The target was a TetR family transcriptional regulator from an unclassified Streptococcus.

Target sequence, possibly a single domain: MVERKMSPNSLENLKKSNQEANAITRESLEISLLQLLERKSLSKITISELVHRAGVSRSAFYRNYSSKEEILETIFKRSIQRMLAPLSQYSKKADLYLIWLSLFKAAKKEAYVISLAVDYGMEKLLEQAIFDFLEKRNEAKQKKWELI

Starting nanobody, numbered sequentially along the chain: QVQLVESGGGSVQAGGSLRLSCAASGNTPIISVRGWFRQGPGKEREGVASIRVRRSETYYTDSVKGRFTISQDNAKNTIYLQMNSLKPEDTAMYFCAGQRVALTVGLDPEEVDYWGRGTQVTVSS

In silico complex, binder last:
Amino acid sequence: MVERKMSPNSLENLKKSNQEANAITRESLEISLLQLLERKSLSKITISELVHRAGVSRSAFYRNYSSKEEILETIFKRSIQRMLAPLSQYSKKADLYLIWLSLFKAAKKEAYVISLAVDYGMEKLLEQAIFDFLEKRNEAKQKKWELI
Amino acid sequence: QVQLVESGGGSVQAGGSLRLSCAASGNTPIISVRGWFRQGPGKEREGVASIRVRRSETYYTDSVKGRFTISQDNAKNTIYLQMNSLKPEDTAMYFCAGQRVALTVGLDPEEVDYWGRGTQVTVSS
Repeated sequence: MVERKMSPNSLENLKKSNQEANAITRESLEISLLQLLERKSLSKITISELVHRAGVSRSAFYRNYSSKEEILETIFKRSIQRMLAPLSQYSKKADLYLIWLSLFKAAKKEAYVISLAVDYGMEKLLEQAIFDFLEKRNEAKQKKWELI
Repeated sequence: QVQLVESGGGSVQAGGSLRLSCAASGNTPIISVRGWFRQGPGKEREGVASIRVRRSETYYTDSVKGRFTISQDNAKNTIYLQMNSLKPEDTAMYFCAGQRVALTVGLDPEEVDYWGRGTQVTVSS
């Protein structure tokens, strides 16, 4: 009997296929959760109806998330990243007013997800992310001053 | 599609109390904030009190703080406005309101998604 050895290309293709399948599963669950939240509260949504709407198995759900609350949290974290990513283009000397104005405009674009996250008590994630961004900016300014 | 129905309006002497109710029915998806507006004779419609349904976070306009209390009974999809120590200047048509997307608990009339028909409150001196 000849032992079959998996080639490096076959192993790489399997890893890529699994990553793509999990990404599709996560996206399907996220879309489905948002659709169900238009009709009922998070506490009333069952895992069974969520996976049924998403077209995934219950085991596929648990491979990707520990809870339906984690899905909403992940959606919100992605919204936060979209709000903060443009701010990385400002120089460290940029006016703080312009940074706040840009953040406000970005928050309007994400208003539905932010409103939903606030309803379920997740707004501290945004508050902390903004605070961390501003604190990191202040530390960089202080380090430059101290080196002079 | 959501319907909001107010009740409990009427006439009362100054110093009296009234309790308004607003029942929500129909396809009642998650409304983020519910509340009350009022419009007095010759005045613009103004926010009175509101509540973030999921968290019971509340807002009151300054002129009613300490006198009015907003509350909810989620089992009945109903909010209430307990109005104590009523004054003639509280005379207005009171409207129930609901907003699906709300970044703050204070309601903006331009962002309200659902309005009730209103109930009249008249406070005589």

All structures and binding outcomes here were computed predictions, and none was measured experimentally.

The first round put aspartate in place of the binder's Ser32 in CDR1 and phenylalanine in place of Arg54 in CDR2. Ser32 had hydrogen-bonded to target Asp119, while Arg54 lay against Asp119 and Tyr120 and hydrogen-bonded to the latter. The predicted call was worse, and the starting design remained the current lead. The variant had no reliable placement, perhaps because it added negative charge and removed positive charge beside an acidic residue.

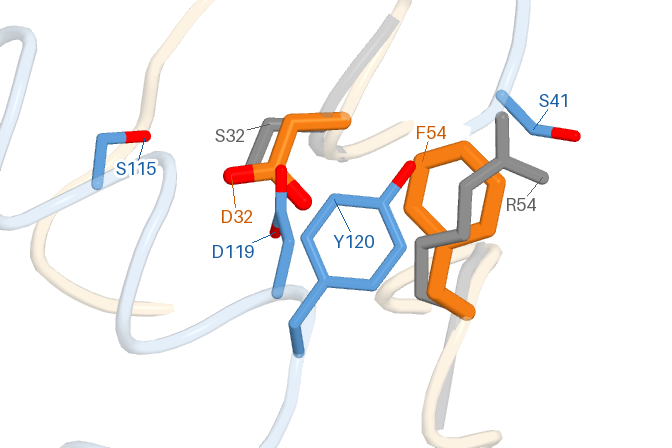
Asp32 and Phe54 overlaid on the earlier pose near target Ser115, Asp119 and Tyr120, with old side chains gray, new ones orange and target residues blue. The close-ups each come from a single predicted structure, whose polar contacts are dashed; the text counts only contacts that most of the models share.

Round two tried leucine in place of Ile30, which touched target Lys40, and methionine in place of Arg55. That arginine had hydrogen-bonded to the target's Val118 backbone, rested on Asp119 and formed a salt bridge with Glu123. Predicted binding deteriorated, and no dependable pose emerged. Methionine could supply neither polar interaction, a plausible cost, although the leucine may also have mattered.

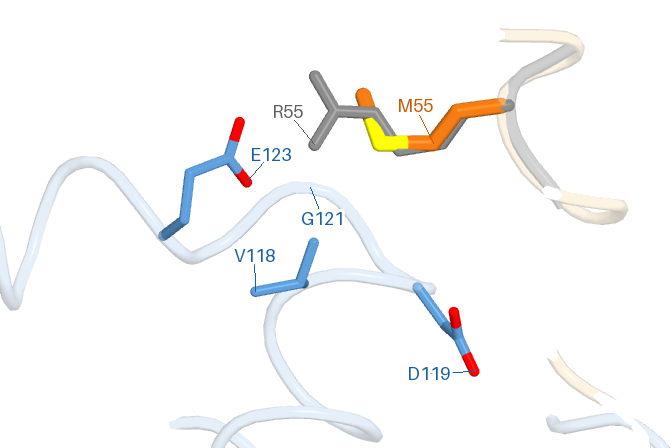
Methionine in place of Arg55, overlaid on the earlier pose by target Val118, Asp119 and Glu123.

Next came leucine in place of Pro29, which lay against target Arg39, and arginine in place of CDR3's Val101, which sat on the target's helical Ala111 and Tyr112. Against the current lead, the pair was predicted to make a poorer binder. Its position was uncertain. Losing proline may have loosened CDR1, and a long, charged side chain may have suited valine's largely nonpolar site badly.

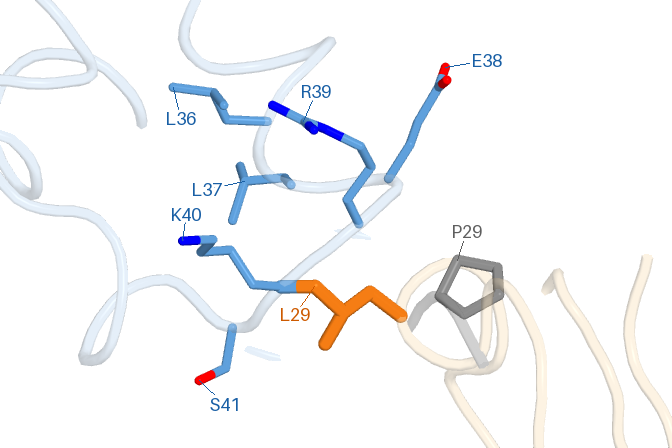
Leucine in place of Pro29, near target Glu38, Arg39 and Lys40.

Round four used histidine in place of Ile30 and asparagine in place of Ser32, the binder's contacts with target Lys40 and Asp119 respectively. Introducing them decreased predicted affinity and left the pose unresolved. Asparagine could still donate a hydrogen bond, but its extra length may have spoiled the geometry, and histidine offered a less hydrophobic surface than isoleucine.

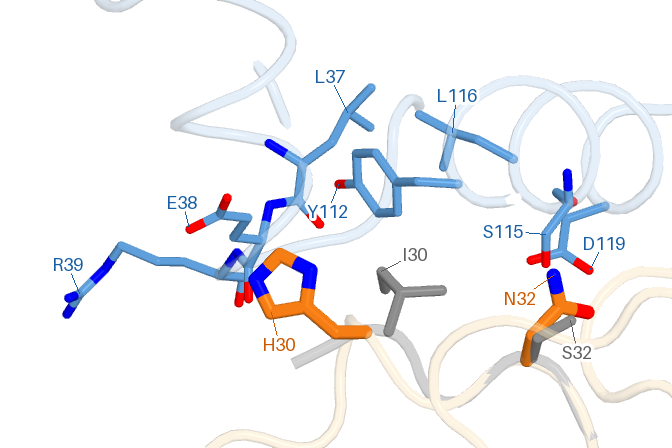
Histidine in place of Ile30 and asparagine in place of Ser32, overlaid on the earlier pose near target Arg39 and Asp119.

In round five, isoleucine went in place of Pro29, next to target Arg39, and glycine in place of Arg55, which reached Val118, Asp119 and Glu123. The computed verdict was worse, with no trustworthy arrangement of the complex. Glycine removed the side chain that paired with Glu123, and both substitutions could have made their loops more flexible.

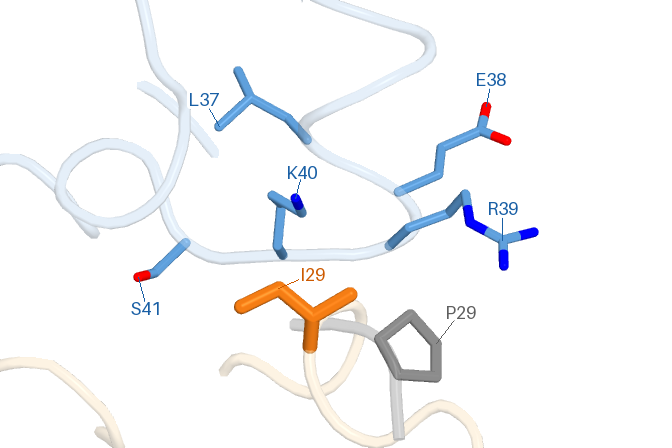
Isoleucine in place of Pro29, overlaid on the earlier pose by target Arg39 and Lys40.

Round six placed serine in place of Pro29, against target Arg39, and leucine in place of Val101, against Ala111 and Tyr112. Modelled binding weakened, and the nanobody found no convincing position. Leucine preserved the hydrophobic character, so the likelier problems were its different shape or the missing proline ring.

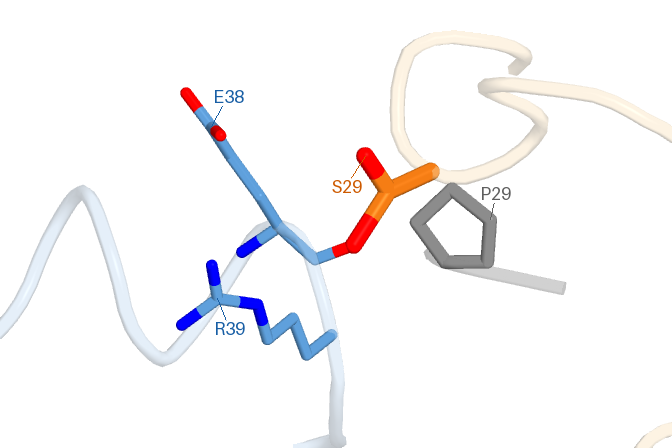
Serine in place of Pro29, beside target Glu38 and Arg39.

Round seven combined leucine in place of Arg55, the partner of target Val118, Asp119 and Glu123, with serine in place of Ala102, whose backbone hydrogen-bonded to target Ser115. This was predicted to give a poorer binder than the current lead. No pose was credible. Serine could in principle keep the backbone bond, whereas leucine could not form a salt bridge, which made position 55 the more obvious suspect.

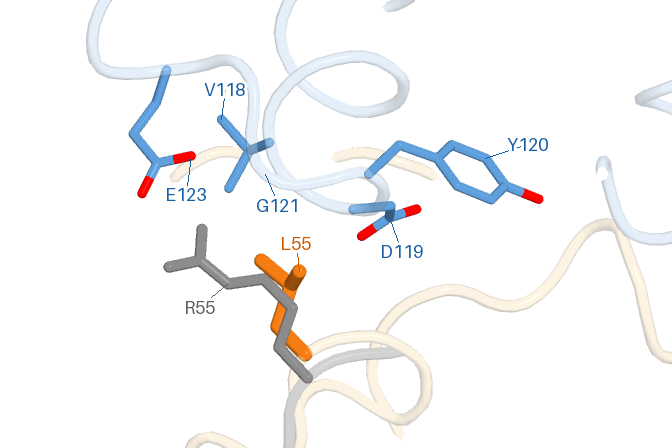
Leucine in place of Arg55, overlaid on the earlier pose near target Val118, Asp119 and Glu123.

The eighth round set isoleucine in place of Arg100, which only grazed target Ser115, and valine in place of Leu103, which nestled against Ala111, Ile114 and Ser115. The substitutions lowered expected affinity, and the variant could not be placed reliably. Valine may have been too short for that patch of helix, or Arg100 may have supported the shape of CDR3.

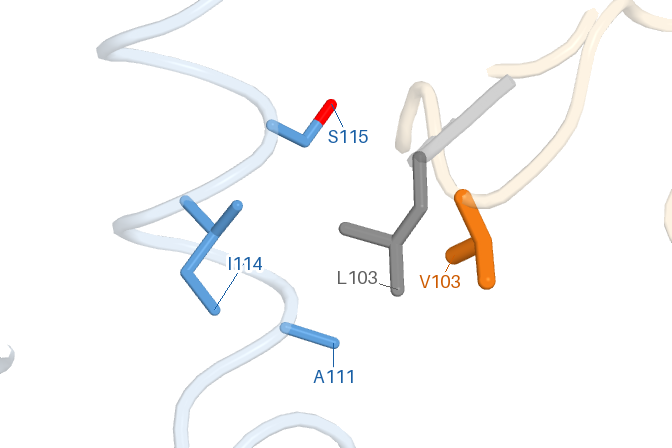
Valine in place of Leu103, overlaid on the earlier pose against target Ala111, Ile114 and Ser115.

Round nine brought isoleucine in place of Gln99, which had no lasting target contact, and isoleucine in place of Leu103, on target Ala111, Ile114 and Ser115. The predicted call was better, and this variant became the current lead. Ile103 touched Ala111 and Ile114, Ile99 made no consistent contact, and the binder's Arg52 gained packing against target Asp119. The contacts did not clearly explain the gain. The beta-branched residues may have steadied CDR3, but neither could be credited alone.

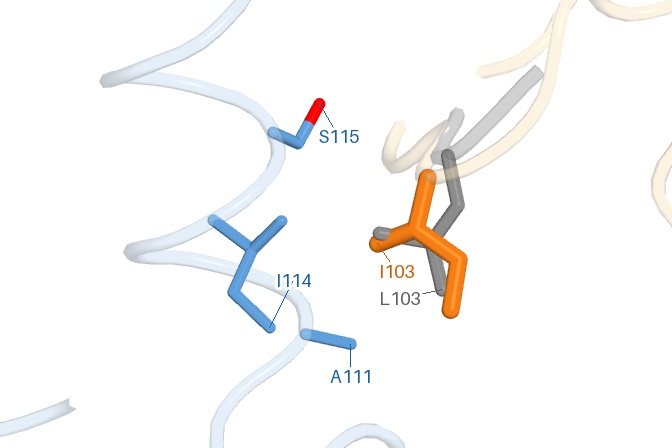
Isoleucine in place of Leu103, against target Ala111, Ile114 and Ser115.

With both isoleucines carried forward, round ten tested proline in place of Ile30, which now touched target Glu38, and isoleucine in place of Arg54, which lay on Asp119 and Tyr120 and now formed a salt bridge with Asp119. Predicted binding remained comparable, so the current lead stood. Pro30 met Arg39 and Lys40, and Ile54 kept the packing without the salt bridge. The binder's Pro29 lost its packing on Arg39, as did Arg52 on Asp119. Gains and losses may have cancelled, and the charge at 54 appeared dispensable.

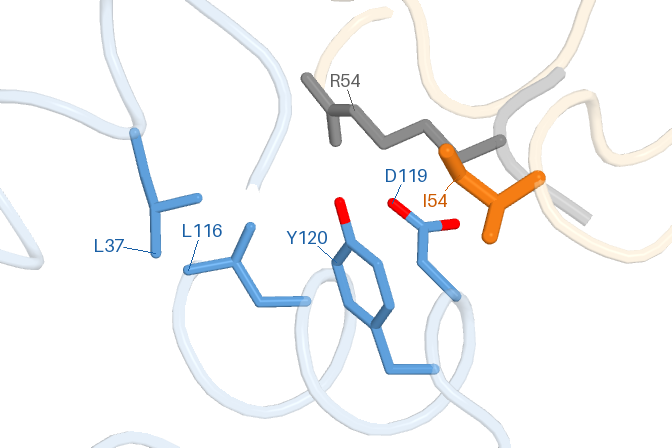
Isoleucine in place of Arg54, beside target Asp119 and Tyr120.

Round eleven had tyrosine in place of Pro29, against target Arg39, and histidine in place of Ser32, which in the current lead hydrogen-bonded to Ser115 and Asp119. The result was predicted to be a far poorer binder, with no well-defined pose. Histidine may have crowded a site sized for a hydroxyl, while tyrosine gave up proline's backbone restraint.

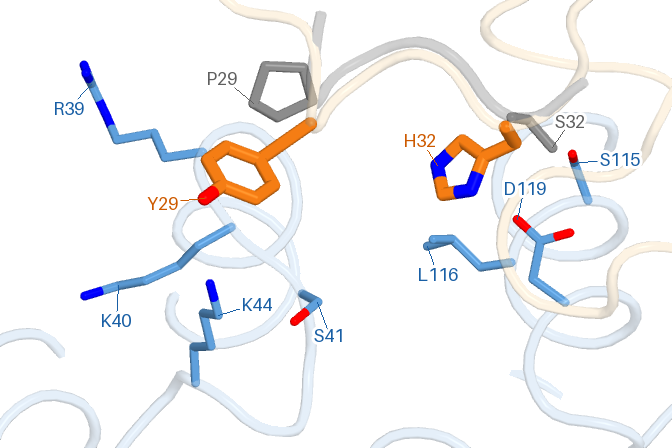
Tyrosine in place of Pro29 and histidine in place of Ser32, near target Arg39, Ser115 and Asp119.

Round twelve paired tyrosine in place of Pro29, beside target Arg39, with isoleucine in place of Arg54, beside Asp119 and Tyr120. Together they greatly decreased predicted affinity, and the placement became unreliable. Ile54 had been tolerated in round ten, so suspicion fell mainly on Tyr29, possibly through a change in CDR1's shape.

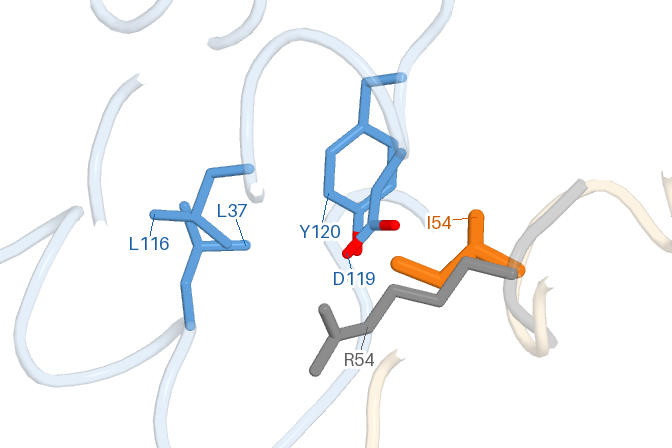
Isoleucine in place of Arg54, overlaid on the earlier pose by target Asp119 and Tyr120.

Round thirteen took phenylalanine in place of Ile30, which touched target Glu38, and isoleucine in place of Arg54, which contacted Asp119 and Tyr120. The computed verdict was far better, and both substitutions passed into the current lead. Phe30 spread across the target's Arg39, Lys40 and Ser41, and its backbone hydrogen-bonded to that of Glu38. Ile54 stayed on Asp119 and Tyr120, while the packing of Pro29 on Arg39 and Arg52 on Asp119 again lapsed.

This variant differed from round ten's only at position 30, so phenylalanine accounted for its advantage over that design. The broad ring probably covered the aliphatic parts of the target's loop side chains well and helped align the backbones.

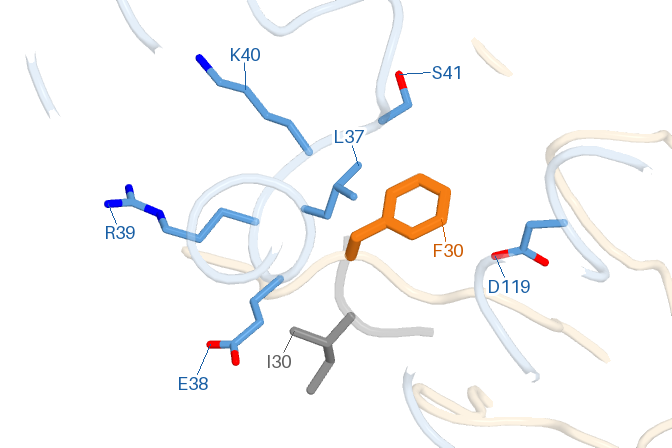
Phenylalanine in place of Ile30, along target Glu38, Arg39, Lys40 and Ser41.

Round fourteen examined alanine in place of Arg100, which brushed target Glu38 and Ser115, and valine in place of Ile103, now against Ala111, Ile114 and Ser115. Modelled binding deteriorated sharply, leaving no dependable pose. As in round eight, a shorter residue at 103 may have underfilled the site, but the loss of Arg100 again confounded that reading.

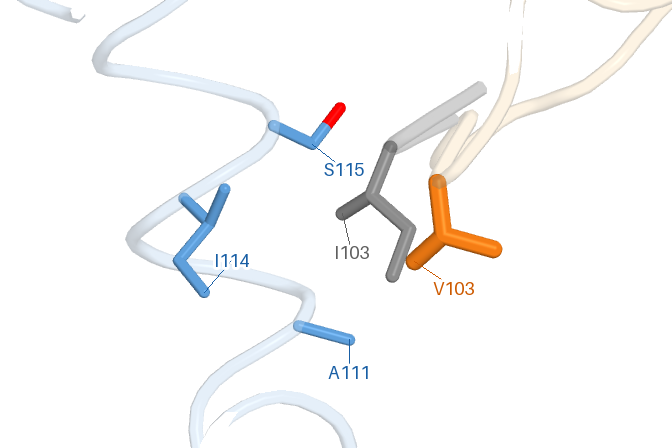
Valine in place of Ile103, overlaid on the earlier pose at target Ala111, Ile114 and Ser115.

Round fifteen put serine in place of Pro29, by then only glancing off target Glu38 and Arg39, and tryptophan in place of Arg55, still engaged with Val118, Asp119 and Glu123. Against the current lead, this was predicted to leave a much poorer binder. Its pose was indeterminate. Bulk probably could not replace arginine's charge, and proline may have mattered for loop shape despite its slight contact.

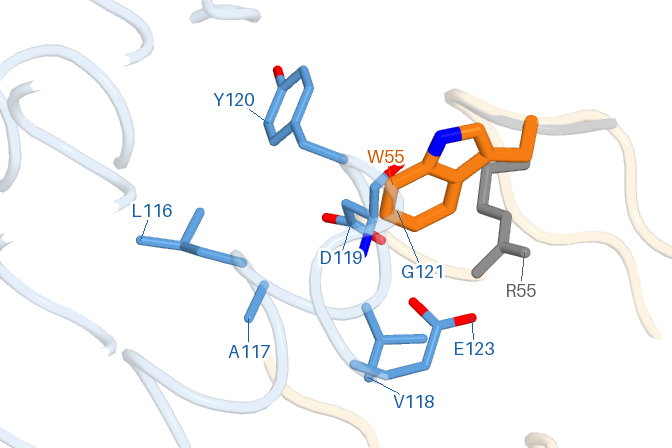
Tryptophan in place of Arg55, overlaid on the earlier pose near target Val118, Asp119 and Glu123.

Round sixteen introduced asparagine in place of Arg100, lightly touching target Glu38 and Ser115, and serine in place of Ala102, backbone-bonded to Ser115. Expected affinity fell steeply, and no reliable complex emerged. The old contacts explained little here, though either substitution might have disturbed CDR3.

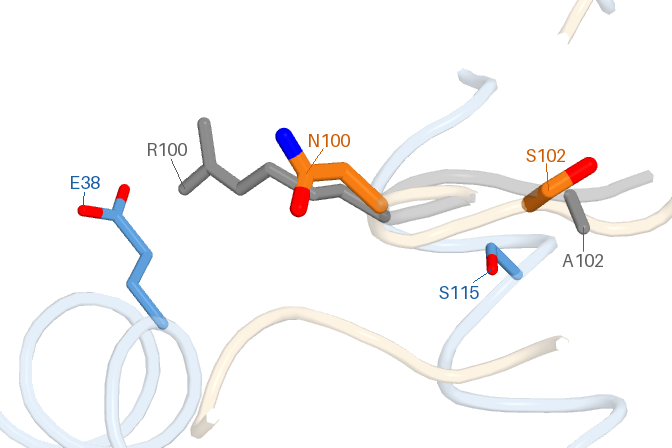
Asparagine in place of Arg100 and serine in place of Ala102, overlaid on the earlier pose by target Glu38 and Ser115.

The best design was that of round thirteen, carrying Phe30, Ile54, Ile99 and Ile103. It was predicted to bind far better than the starting nanobody, with moderate confidence in its interface.

Final sequence: QVQLVESGGGSVQAGGSLRLSCAASGNTPFISVRGWFRQGPGKEREGVASIRVIRSETYYTDSVKGRFTISQDNAKNTIYLQMNSLKPEDTAMYFCAGIRVAITVGLDPEEVDYWGRGTQVTVSS

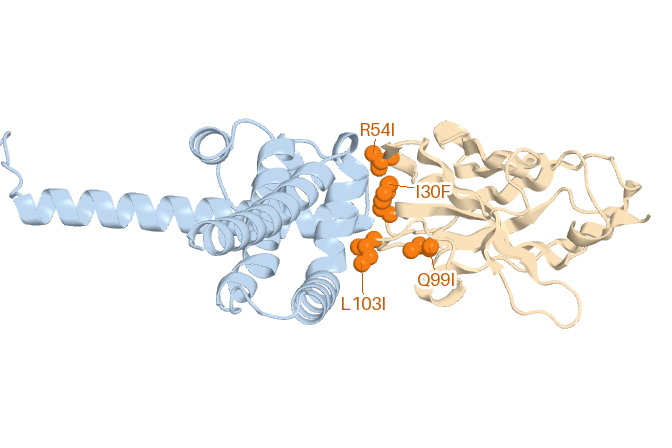
The final complex, with the target pale blue, the binder pale orange and side chains differing from the start as orange spheres.

The predictions favored a binder that covered the target's Glu38 to Ser41 stretch with phenylalanine at 30 and met Ala111, Tyr112, Ile114 and Ser115 with compact hydrophobic residues: Val101, Ala102 and Ile103, with Ile99 nearby. The acidic patch called for hydrogen-bond donors and positive charge. The binder's small Ser32 bonded to Asp119; Arg52 paired with Asp119, bonded to the Ser115 backbone and lay on Val118; and Arg55 joined the Val118 backbone and Glu123. At 54, hydrophobic isoleucine sufficed against Asp119 and Tyr120.

The predictions disfavored larger or acidic residues at 32, uncharged residues at 55, valine at 103, and replacing Pro29, Arg100, Val101 or Ala102. Each of those warnings came from paired substitutions, so they marked positions to treat cautiously without establishing any single residue's cost.